# Fitting a nanobody to a strand of sortase

A phenylalanine on a strand of the target, bacterial sortase, marks this binding site. Two loops of the starting nanobody meet at it, with a target helix close by. All structures and outcomes here come from computation, not from measured binding.

Target sequence: MKVYHGSSAVVNKPDIKFSRKNLDFGKGFYVTSYQEQAENWAKRKALRKGTAPIVSAYTLNEDFDRFQILRFEQDNKAWIDFVCACRSGKDIYRNYDIIIGSVANDKVYTAVDMYYRGIWDIERTLSEIKYYKMNDQYCLITQQFIDAKLLFIDSYEVAL

Starting nanobody: EVQLVESGGGVVQPGRSLRLSCAASGFTFSIATMHWVRQAPGKGLEWIGNISFGDLTNYNPSLKSLVTISRDDSTNTLYLQMNSLRAEDTAIYYCARAKWNTVTYDISRLAYWGKGTLVTVSS

Predicted starting complex, target first:
């Protein structure tokens, strides 16, 4: 399948040593199957940093045999608890090579943050996020998985 | 290869309790999401619940007060505790797993199934 990464530079050989900690699914290389989503990420980063908005494209080989995968098909308590644990610095994501699920948009991100801070209970949080499933993210956690399954295609600058 | 083997079924009187077991092999059990599903005679499949990472459980709301799902990672065994059994709990009980440790409530996502164990609740 084709996947995309939005950033400030071409990423032809992703290296998880340089990835950030405490993200939704922990430390790893994040891609999406939605080209527009990656373009929006690139534009946001470019605006903040004063850099060019770059999208890198890859083929993700979906034969995940011999790798450990975690997939969230629905935004639910399990997804919320996992995201909160990863954002708090827990390393539960290290049990897996790749994690697949939804990305919080601005409203979903707000709901997850309110739950993480203890302002909303789980029932309120789930009620606020159930209507915003229009995205994905693939967190590639291990370098072994990236090297085996992710093949760089090309890159381009996003028109502003 | 993934293998799931249910046991503990049989004939039981109404009002009694029963614990079912599912022996699992061929995958890393401790990080998997495991499901229980049942099928009453002449009816469709009914999802009972699951257990995921950190022993987090989710139940069918209609069954929540009647069942408890647990697991023992040291023996790769999944359990279903059923209490206050009724005639309507007569069914074949299956343990099941989705591909990619998928956390779901959708039975159509379950790819690996045991053969089931029959529970008959009758006086």
């Amino acid at each position: 399948m084709k996947v995309y990464h939005g950033s400030s530079a071409v990423v032809n050989k992703p290296d998880i040593k340089f990835s950030r900690k405490n993200l939704d699914f922990g430390k790893g290389f994040y891609v999406t199957s939605y080209q527009e989503q990656a373009e929006n990420w690139a534009k946001r980063k470019a605006l903040r940093k004063g850099t060019a908005p770059i999208v890198s494209a890859y083929t993700l080989n979906e034969d995940f045999d011999r790798f450990q995968i975690l997939r969230f098909e629905q935004d639910n308590k399990a997804w919320i608890d996992f995201v909160c644990a990863c954002r708090s610095g827990k390393d539960i994501y290290r049990n897996y090579d790749i994690i697949i699920g939804s990305v919080a948009n601005d409203k979903v991100y707000t709901a997850v943050d309110m739950y993480y801070r203890g302002i909303w209970d789980i029932e309120r949080t789930l009620s606020e996020i159930k209507y915003y499933k229009m995205n994905d993210q693939y967190c590639l956690i291990t370098q072994q998985f990236i090297d085996a399954k992710l093949l760089f295609i090309d890159s381009y600058e996003v028109a502003l | 290869e993934v293998q799931l083997v249910e046991s503990g079924g049989g004939v039981v009187q109404p009002g009694r309790s029963l614990r079912l077991s599912c022996a699992a092999s061929g995958f890393t059990f401790s990080i998997a999401t495991m499901h229980w599903v049942r099928q009453a005679p002449g009816k469709g499949l009914e999802w009972i619940g699951n257990i995921s990472f950190g022993d987090l459980t989710n139940y069918n709301p209609s069954l929540k007060s009647l069942v408890t799902i647990s697991r023992d990672d040291s023996t790769n065994t999944l359990y279903l505790q059923m209490n206050s059994l009724r005639a309507e709990d007569t069914a074949i009980y299956y343990c099941a797993r989705a591909k990619w440790n998928t956390v779901t409530y959708d039975i159509s996502r379950l790819a690996y199934w045991g053969k089931g164990t029959l529970v008959t609740v009758s006086s």

Numbering is sequential along each chain, without an antibody scheme. Each design mutates the best nanobody so far, called the parent sequence.

At the start, the binder's CDR3 runs along the target strand from Ile69 to Phe72 and on to Glu73. CDR1 meets target Gln68, Asn95 and Tyr96, while CDR2 reaches target Phe72 and the helix bearing Ala78 and Phe82.

## The strand and its neighbors

What happens with T28S+W100Y, which shrinks side chains in CDR1 and CDR3?

The design scores about level with the parent sequence, which is kept. Binder Thr28 hydrogen-bonds to target Gln68, whereas Ser28 only grazes it. Binder Tyr100 retains the tryptophan's packing against target Phe64 and Ile69, loses the packing and backbone hydrogen bonding with Arg71, and bonds to the backbone of Glu62. The gain may offset the losses.

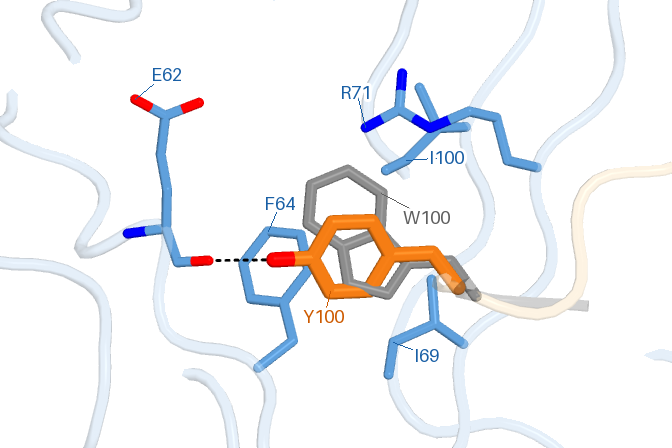
W100Y, with the old side chain gray, the new one orange, and target residues including Glu62, Phe64, Ile69 and Arg71 blue. Each close-up shows one of several predicted models, with close polar atoms joined by dashes; the text counts only contacts that most of the models share.

How does I31F+V103L fare, enlarging hydrophobic residues in the same loops?

It is expected to reduce affinity. Binder Ile31 rests against target Gln68, Asn95 and Tyr96, while binder Val103 touches target Phe72 and pairs its backbone with Arg71 and Glu73. The mutant cannot be placed reliably, so its contacts are unknown, but extra bulk could crowd either spot.

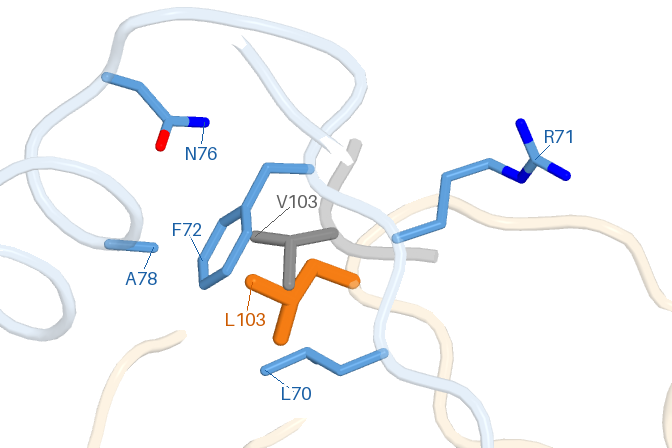
V103L beside target Leu70, Arg71 and Phe72.

What does F53W+W100S do, adding a tryptophan to CDR2 and removing one from CDR3?

This design scores below the parent sequence and has no dependable placement. Binder Phe53 normally sits among target Phe72, Ala78 and Phe82, where an indole may fit poorly. Serine at binder position 100 is also too small to cover target Phe64, Ile69 and Arg71 as tryptophan does.

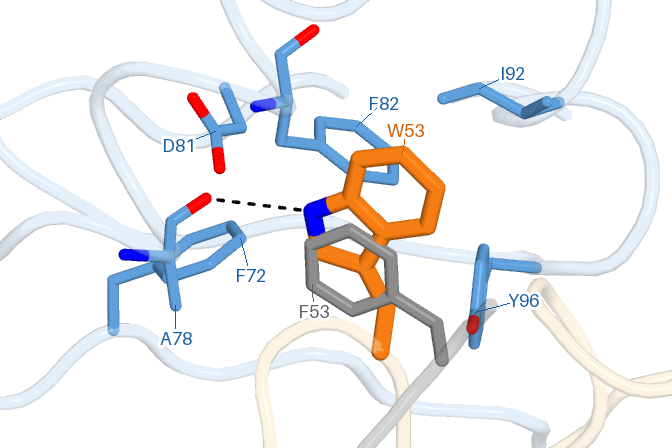
F53W among target Phe72, Ala78, Phe82 and Tyr96.

Where does N101V+Y105T, entirely within CDR3, rank?

It scores below the parent sequence, and its binding geometry is uncertain. Binder Asn101 hydrogen-bonds to the backbone of target Ile69, which a valine side chain cannot do. Binder Tyr105 only brushes target Gln74 and Asn76, so the missing amide is the more obvious suspect, though unproven.

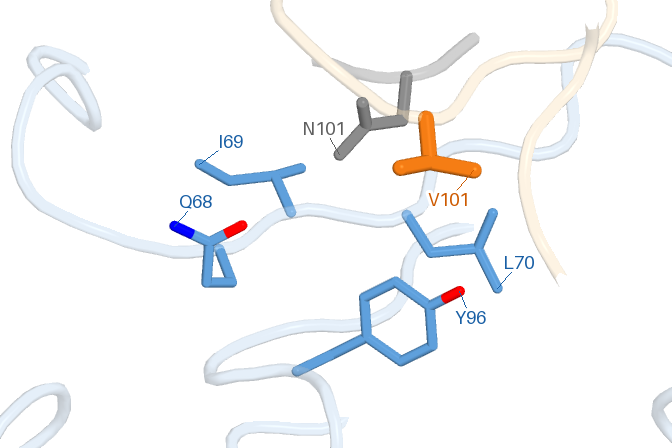
N101V next to target Gln68, Ile69 and Leu70.

What follows when V103L+T104Q lengthens adjacent CDR3 side chains?

The pair is expected to reduce affinity, and no clear pose emerges. Binder Val103 pairs with the target backbone, and its neighbor Thr104 lightly touches target Glu73 and Gln74. Both original residues are beta-branched, a shape that favors extended backbones, so replacing them may loosen the pairing.

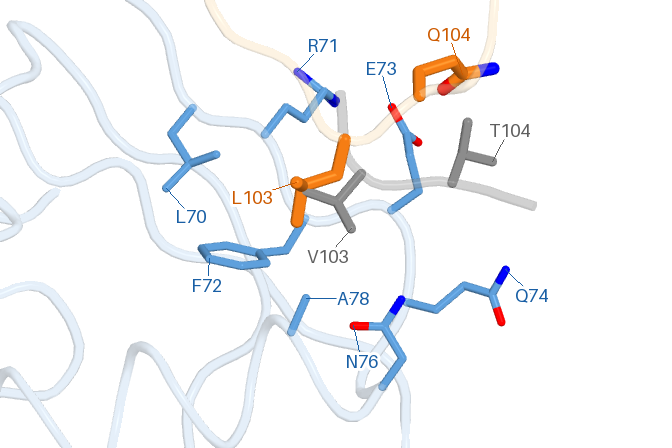
V103L+T104Q along target Arg71, Phe72, Glu73 and Gln74.

How does T28I+T104H compare, replacing a threonine in both CDR1 and CDR3?

It scores below the parent sequence. Isoleucine lacks the hydroxyl that binder Thr28 can offer target Gln68, and histidine brings a ring to where binder Thr104 skims target Glu73 and Gln74. Without a trustworthy model of the mutant complex, either explanation remains open.

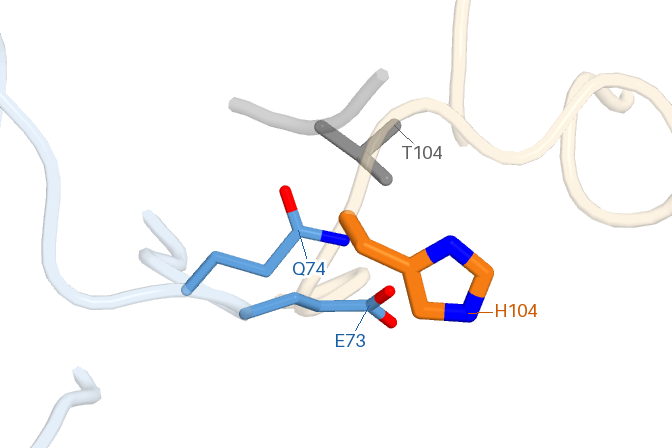
T104H overlaid on the parent sequence's pose, near target Glu73 and Gln74.

What is the effect of W100G+Y105S, which exchanges CDR3 aromatics for small residues?

It is expected to reduce affinity, with the nanobody's position left unresolved. Glycine has no side chain to replace binder Trp100 against target Phe64, Ile69 and Arg71, and it adds flexibility. That plausibly matters more than the faint contact of binder Tyr105 with target Gln74 and Asn76.

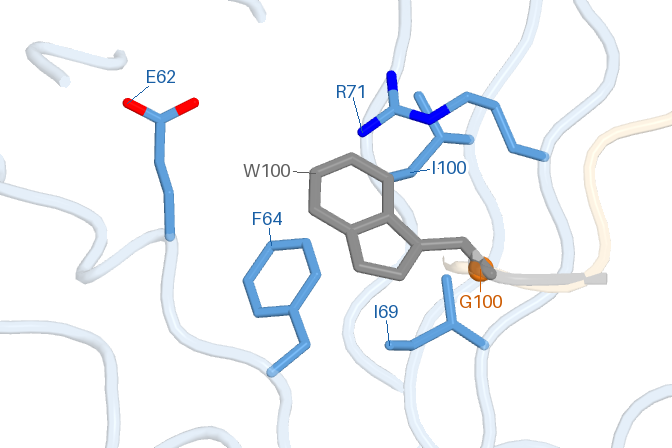
W100G facing target Phe64, Ile69 and Arg71.

## The helix and surrounding loops

What comes of I31R+L56F, placing a charge in CDR1 and a ring in CDR2?

The design scores below the parent sequence and lacks a convincing pose. Arginine may suit the packing site of binder Ile31, against target Gln68, Asn95 and Tyr96, less well than a compact hydrophobe. Binder Leu56 lies against Ala78 of the target helix, where a rigid ring could be awkward.

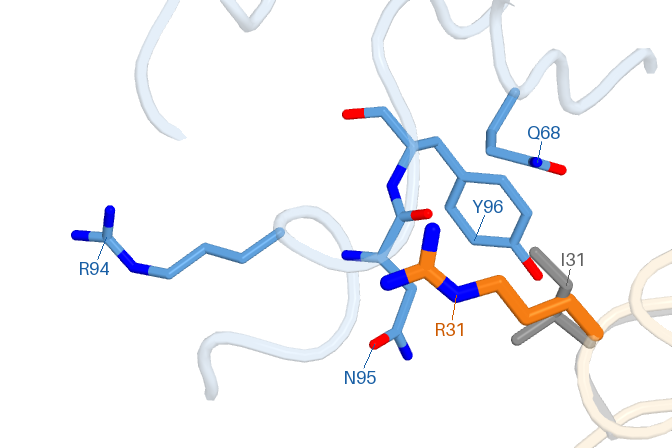
I31R overlaid on the parent sequence's pose, beside target Gln68, Asn95 and Tyr96.

How does F53L+T104N, spanning CDR2 and CDR3, perform?

It is expected to reduce affinity. Leucine keeps binder position 53 hydrophobic but offers less surface to target Phe72, Ala78 and Phe82. Asparagine removes the beta branch of binder Thr104 near target Glu73. Either could contribute, but the new contacts cannot be read with confidence.

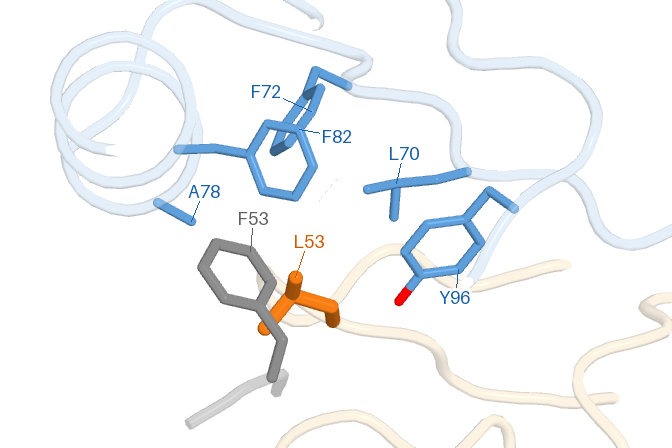
F53L near target Leu70, Phe72, Ala78 and Phe82.

What if F53Y+V103R makes those same loops more polar?

The result scores below the parent sequence, without a settled orientation. Binder Phe53 and Val103 both lean on target Phe72. Burying a hydroxyl or a charge there would mean shedding water, probably with little compensation from this nonpolar surface.

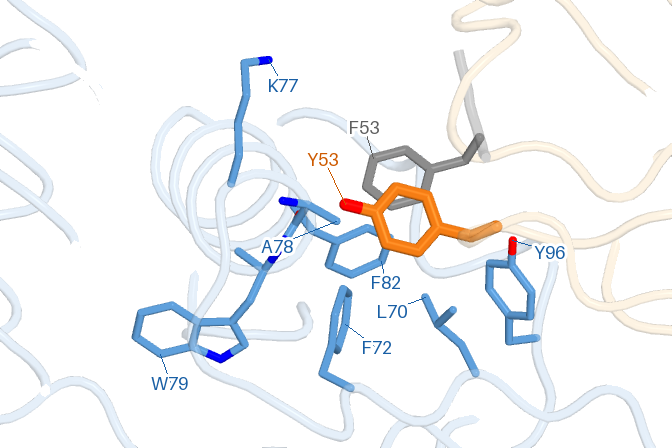
F53Y with target Phe72, Ala78, Phe82 and Tyr96.

What does moving an arginine within CDR3, through Y105R+R109N, do?

The move is expected to reduce affinity. Binder Arg109 forms a salt bridge with target Glu73 that short, neutral asparagine cannot reproduce. The new arginine replaces binder Tyr105 at the edge of target Gln74 and Asn76, and the model is too uncertain to show any substitute interaction.

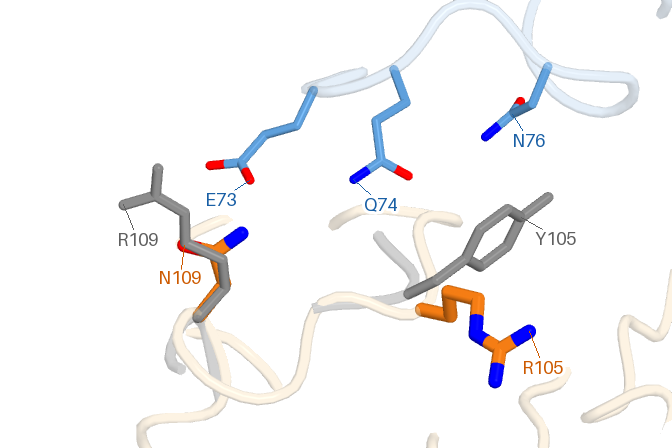
Y105R+R109N overlaid on the parent sequence's pose, by target Glu73, Gln74 and Asn76.

How do consecutive CDR3 tyrosines, V103Y+T104Y, affect the design?

It scores below the parent sequence, and its docking is ambiguous. Binder Val103 holds its backbone against target Arg71 and Glu73, with binder Thr104 alongside. Large rings may prevent such a close approach.

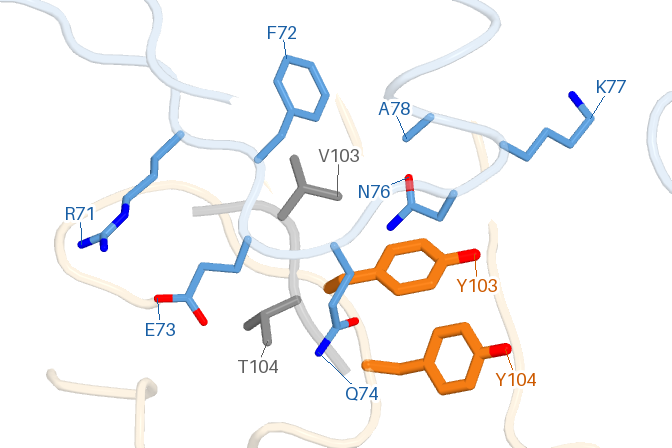
V103Y+T104Y overlaid on the parent sequence's pose, along target Arg71 through Gln74.

Where does F53Y+R109F, in CDR2 and CDR3, land?

It scores below the parent sequence, with no reliable contacts to inspect. Phenylalanine cannot keep the salt bridge from binder Arg109 to target Glu73, while binder Tyr53 adds a hydroxyl at a position facing target Phe72 and Phe82. Both designs with F53Y also carry another mutation, so its own cost is unknown.

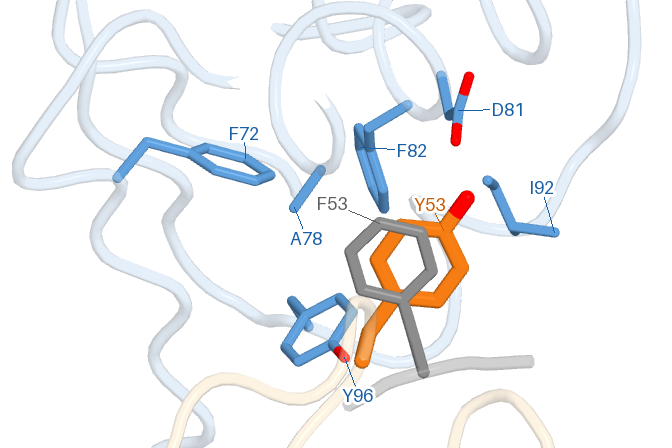
F53Y beside target Phe72, Asp81, Phe82 and Ile92.

What about S52L+Y105S, which enlarges a CDR2 side chain and shrinks one in CDR3?

This design is expected to enhance affinity greatly, and it becomes the parent sequence. Binder Ser52 has no consistent contact, but Leu52 nestles against target Leu70, Phe72 and Ala78, plausibly burying nonpolar surface between strand and helix. Binder Ser105 replaces the tyrosine's glancing touch with backbone and side-chain hydrogen bonds to target Gln74.

Elsewhere, binder Leu56 gains contact with target Phe82, and binder Asn58 meets target Asn76 and bonds to the backbone of Lys77. Neither mutation can take sole credit, although the earlier setback of W100G+Y105S now seems more likely to reflect the glycine.

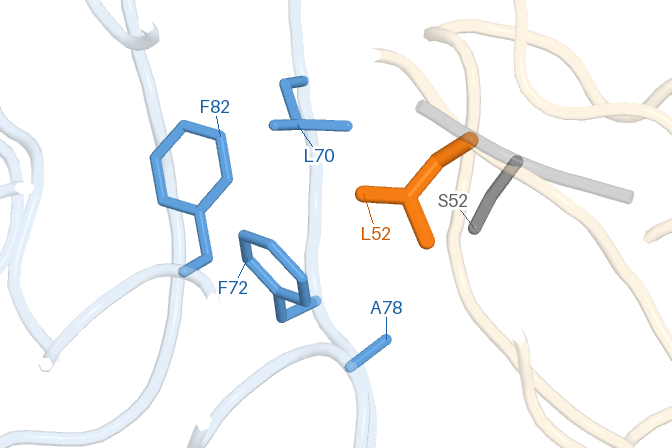
S52L facing target Leu70, Phe72, Ala78 and Phe82.

## The Glu73 loop and the CDR2 face

With binder Leu52 and Ser105 in place, what does trimming CDR3 by T104S+R109A do?

The design scores far below the parent sequence and cannot be positioned with certainty. Binder Thr104 now touches and hydrogen-bonds to target Glu73, the salt-bridge partner of binder Arg109. Alanine removes the charge and serine drops a methyl group, so both may weaken the hold on the same glutamate.

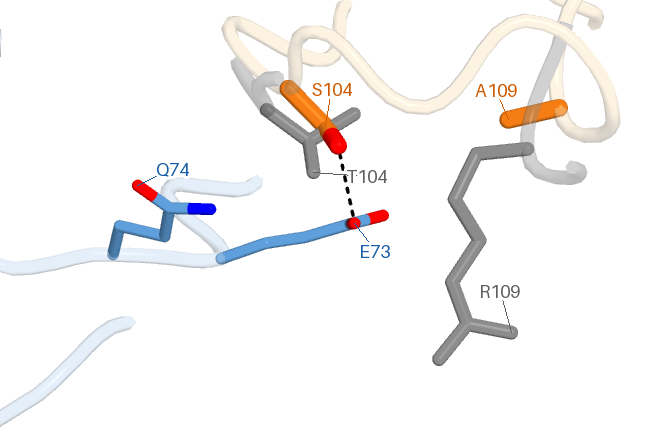
T104S+R109A near target Glu73 and Gln74.

How does L56R+S105H fare, with larger polar residues in CDR2 and CDR3?

It is expected to reduce affinity sharply, and the modelled arrangement is doubtful. Binder Leu56 covers target Ala78, Asp81 and Phe82, a largely nonpolar patch that may not suit arginine despite the aspartate. Histidine may also fail to match the hydrogen bonding of binder Ser105 with target Gln74.

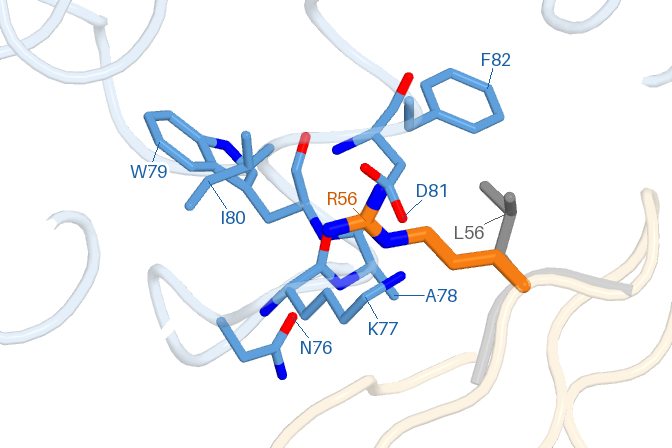
L56R overlaid on the parent sequence's pose, against target Ala78, Asp81 and Phe82.

What results from L52S+L56F, both in CDR2?

This design scores far below the parent sequence, with no well-defined complex. Reverting binder position 52 removes the leucine that contacts target Leu70, Phe72 and Ala78, while binder Phe56 changes the shape presented to the helix. The result is consistent with Leu52 mattering, but L56F also appears in an earlier lower-scoring design.

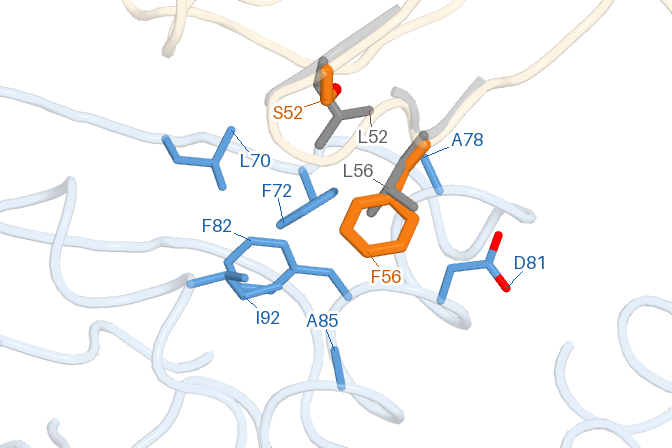
L52S+L56F among target Leu70, Phe72, Ala78 and Phe82.

## The CDR1 edge

What does I31L+T33V do, keeping the size of both CDR1 side chains nearly constant?

It is expected to enhance affinity, and both mutations are carried forward. Binder Leu31 preserves the packing against target Gln68, Asn95 and Tyr96 and the backbone hydrogen bond to Tyr96. Binder Val33, like the threonine, scarcely reaches target Leu70. These local contacts do not explain the gain.

Small shifts elsewhere may contribute. Binder Phe53 trades target Asn95 for Tyr96, and binder Trp100 gains target Asp65. Backbone pairing with target Arg71 passes from binder Trp100 to Asn101, and binder Thr102 loses its contact with that arginine.

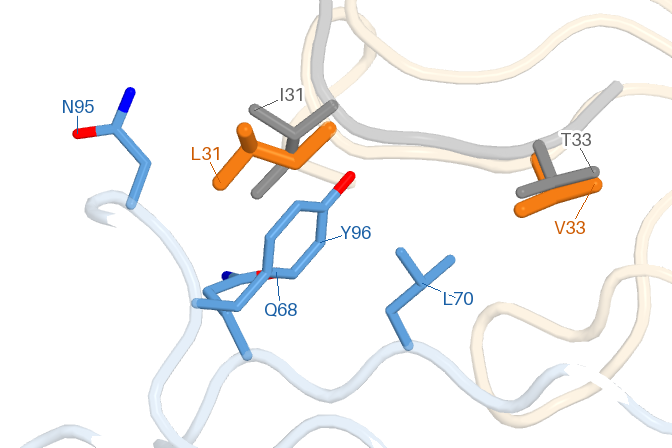
I31L+T33V beside target Gln68, Leu70, Asn95 and Tyr96.

## The whole interface

The best design of the series carries I31L+T33V+S52L+Y105S. It scores far above the start, and its interface is predicted with confidence.

Final sequence: EVQLVESGGGVVQPGRSLRLSCAASGFTFSLAVMHWVRQAPGKGLEWIGNILFGDLTNYNPSLKSLVTISRDDSTNTLYLQMNSLRAEDTAIYYCARAKWNTVTSDISRLAYWGKGTLVTVSS

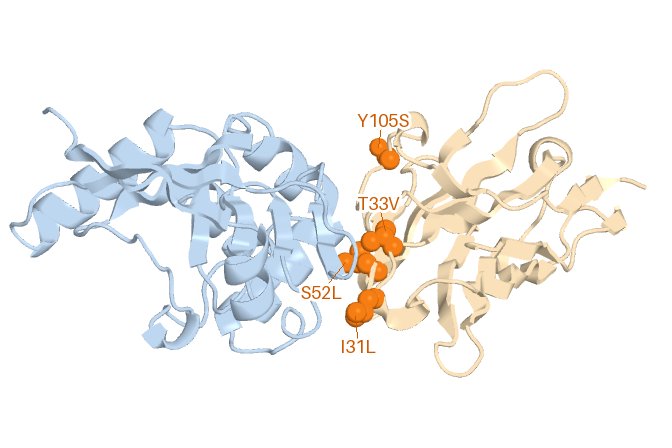
The final complex, with the target pale blue, the binder pale orange, and side chains that differ from the start as orange spheres.

The predictions favor a CDR3 that pairs with the target backbone from Ile69 to Glu73 through binder Asn101 and a compact Val103. Binder position 100 suits a large aromatic against target Phe64 and Ile69, with tyrosine apparently tolerated. Further along, they favor small hydroxyl residues at binder positions 104 and 105 for target Glu73 and Gln74, plus binder Arg109 for the salt bridge.

Beside the strand, the favored side chains are hydrophobic: binder Leu52 on target Leu70 and Phe72, binder Leu56 on the helix, binder Phe53 on target Ile92 and Tyr96, and binder Leu31 beside that tyrosine. Polar support comes from binder Asn58, bonded to the backbone of target Lys77 and Ala78, and from the binder's framework Lys64, paired with target Glu123.

The predictions disfavor designs that put rings or charges at binder positions 31, 56 or 103, strip the ring from 100, or give up Asn101 or Arg109. Because the mutations come in pairs, each of these single-position preferences remains an inference.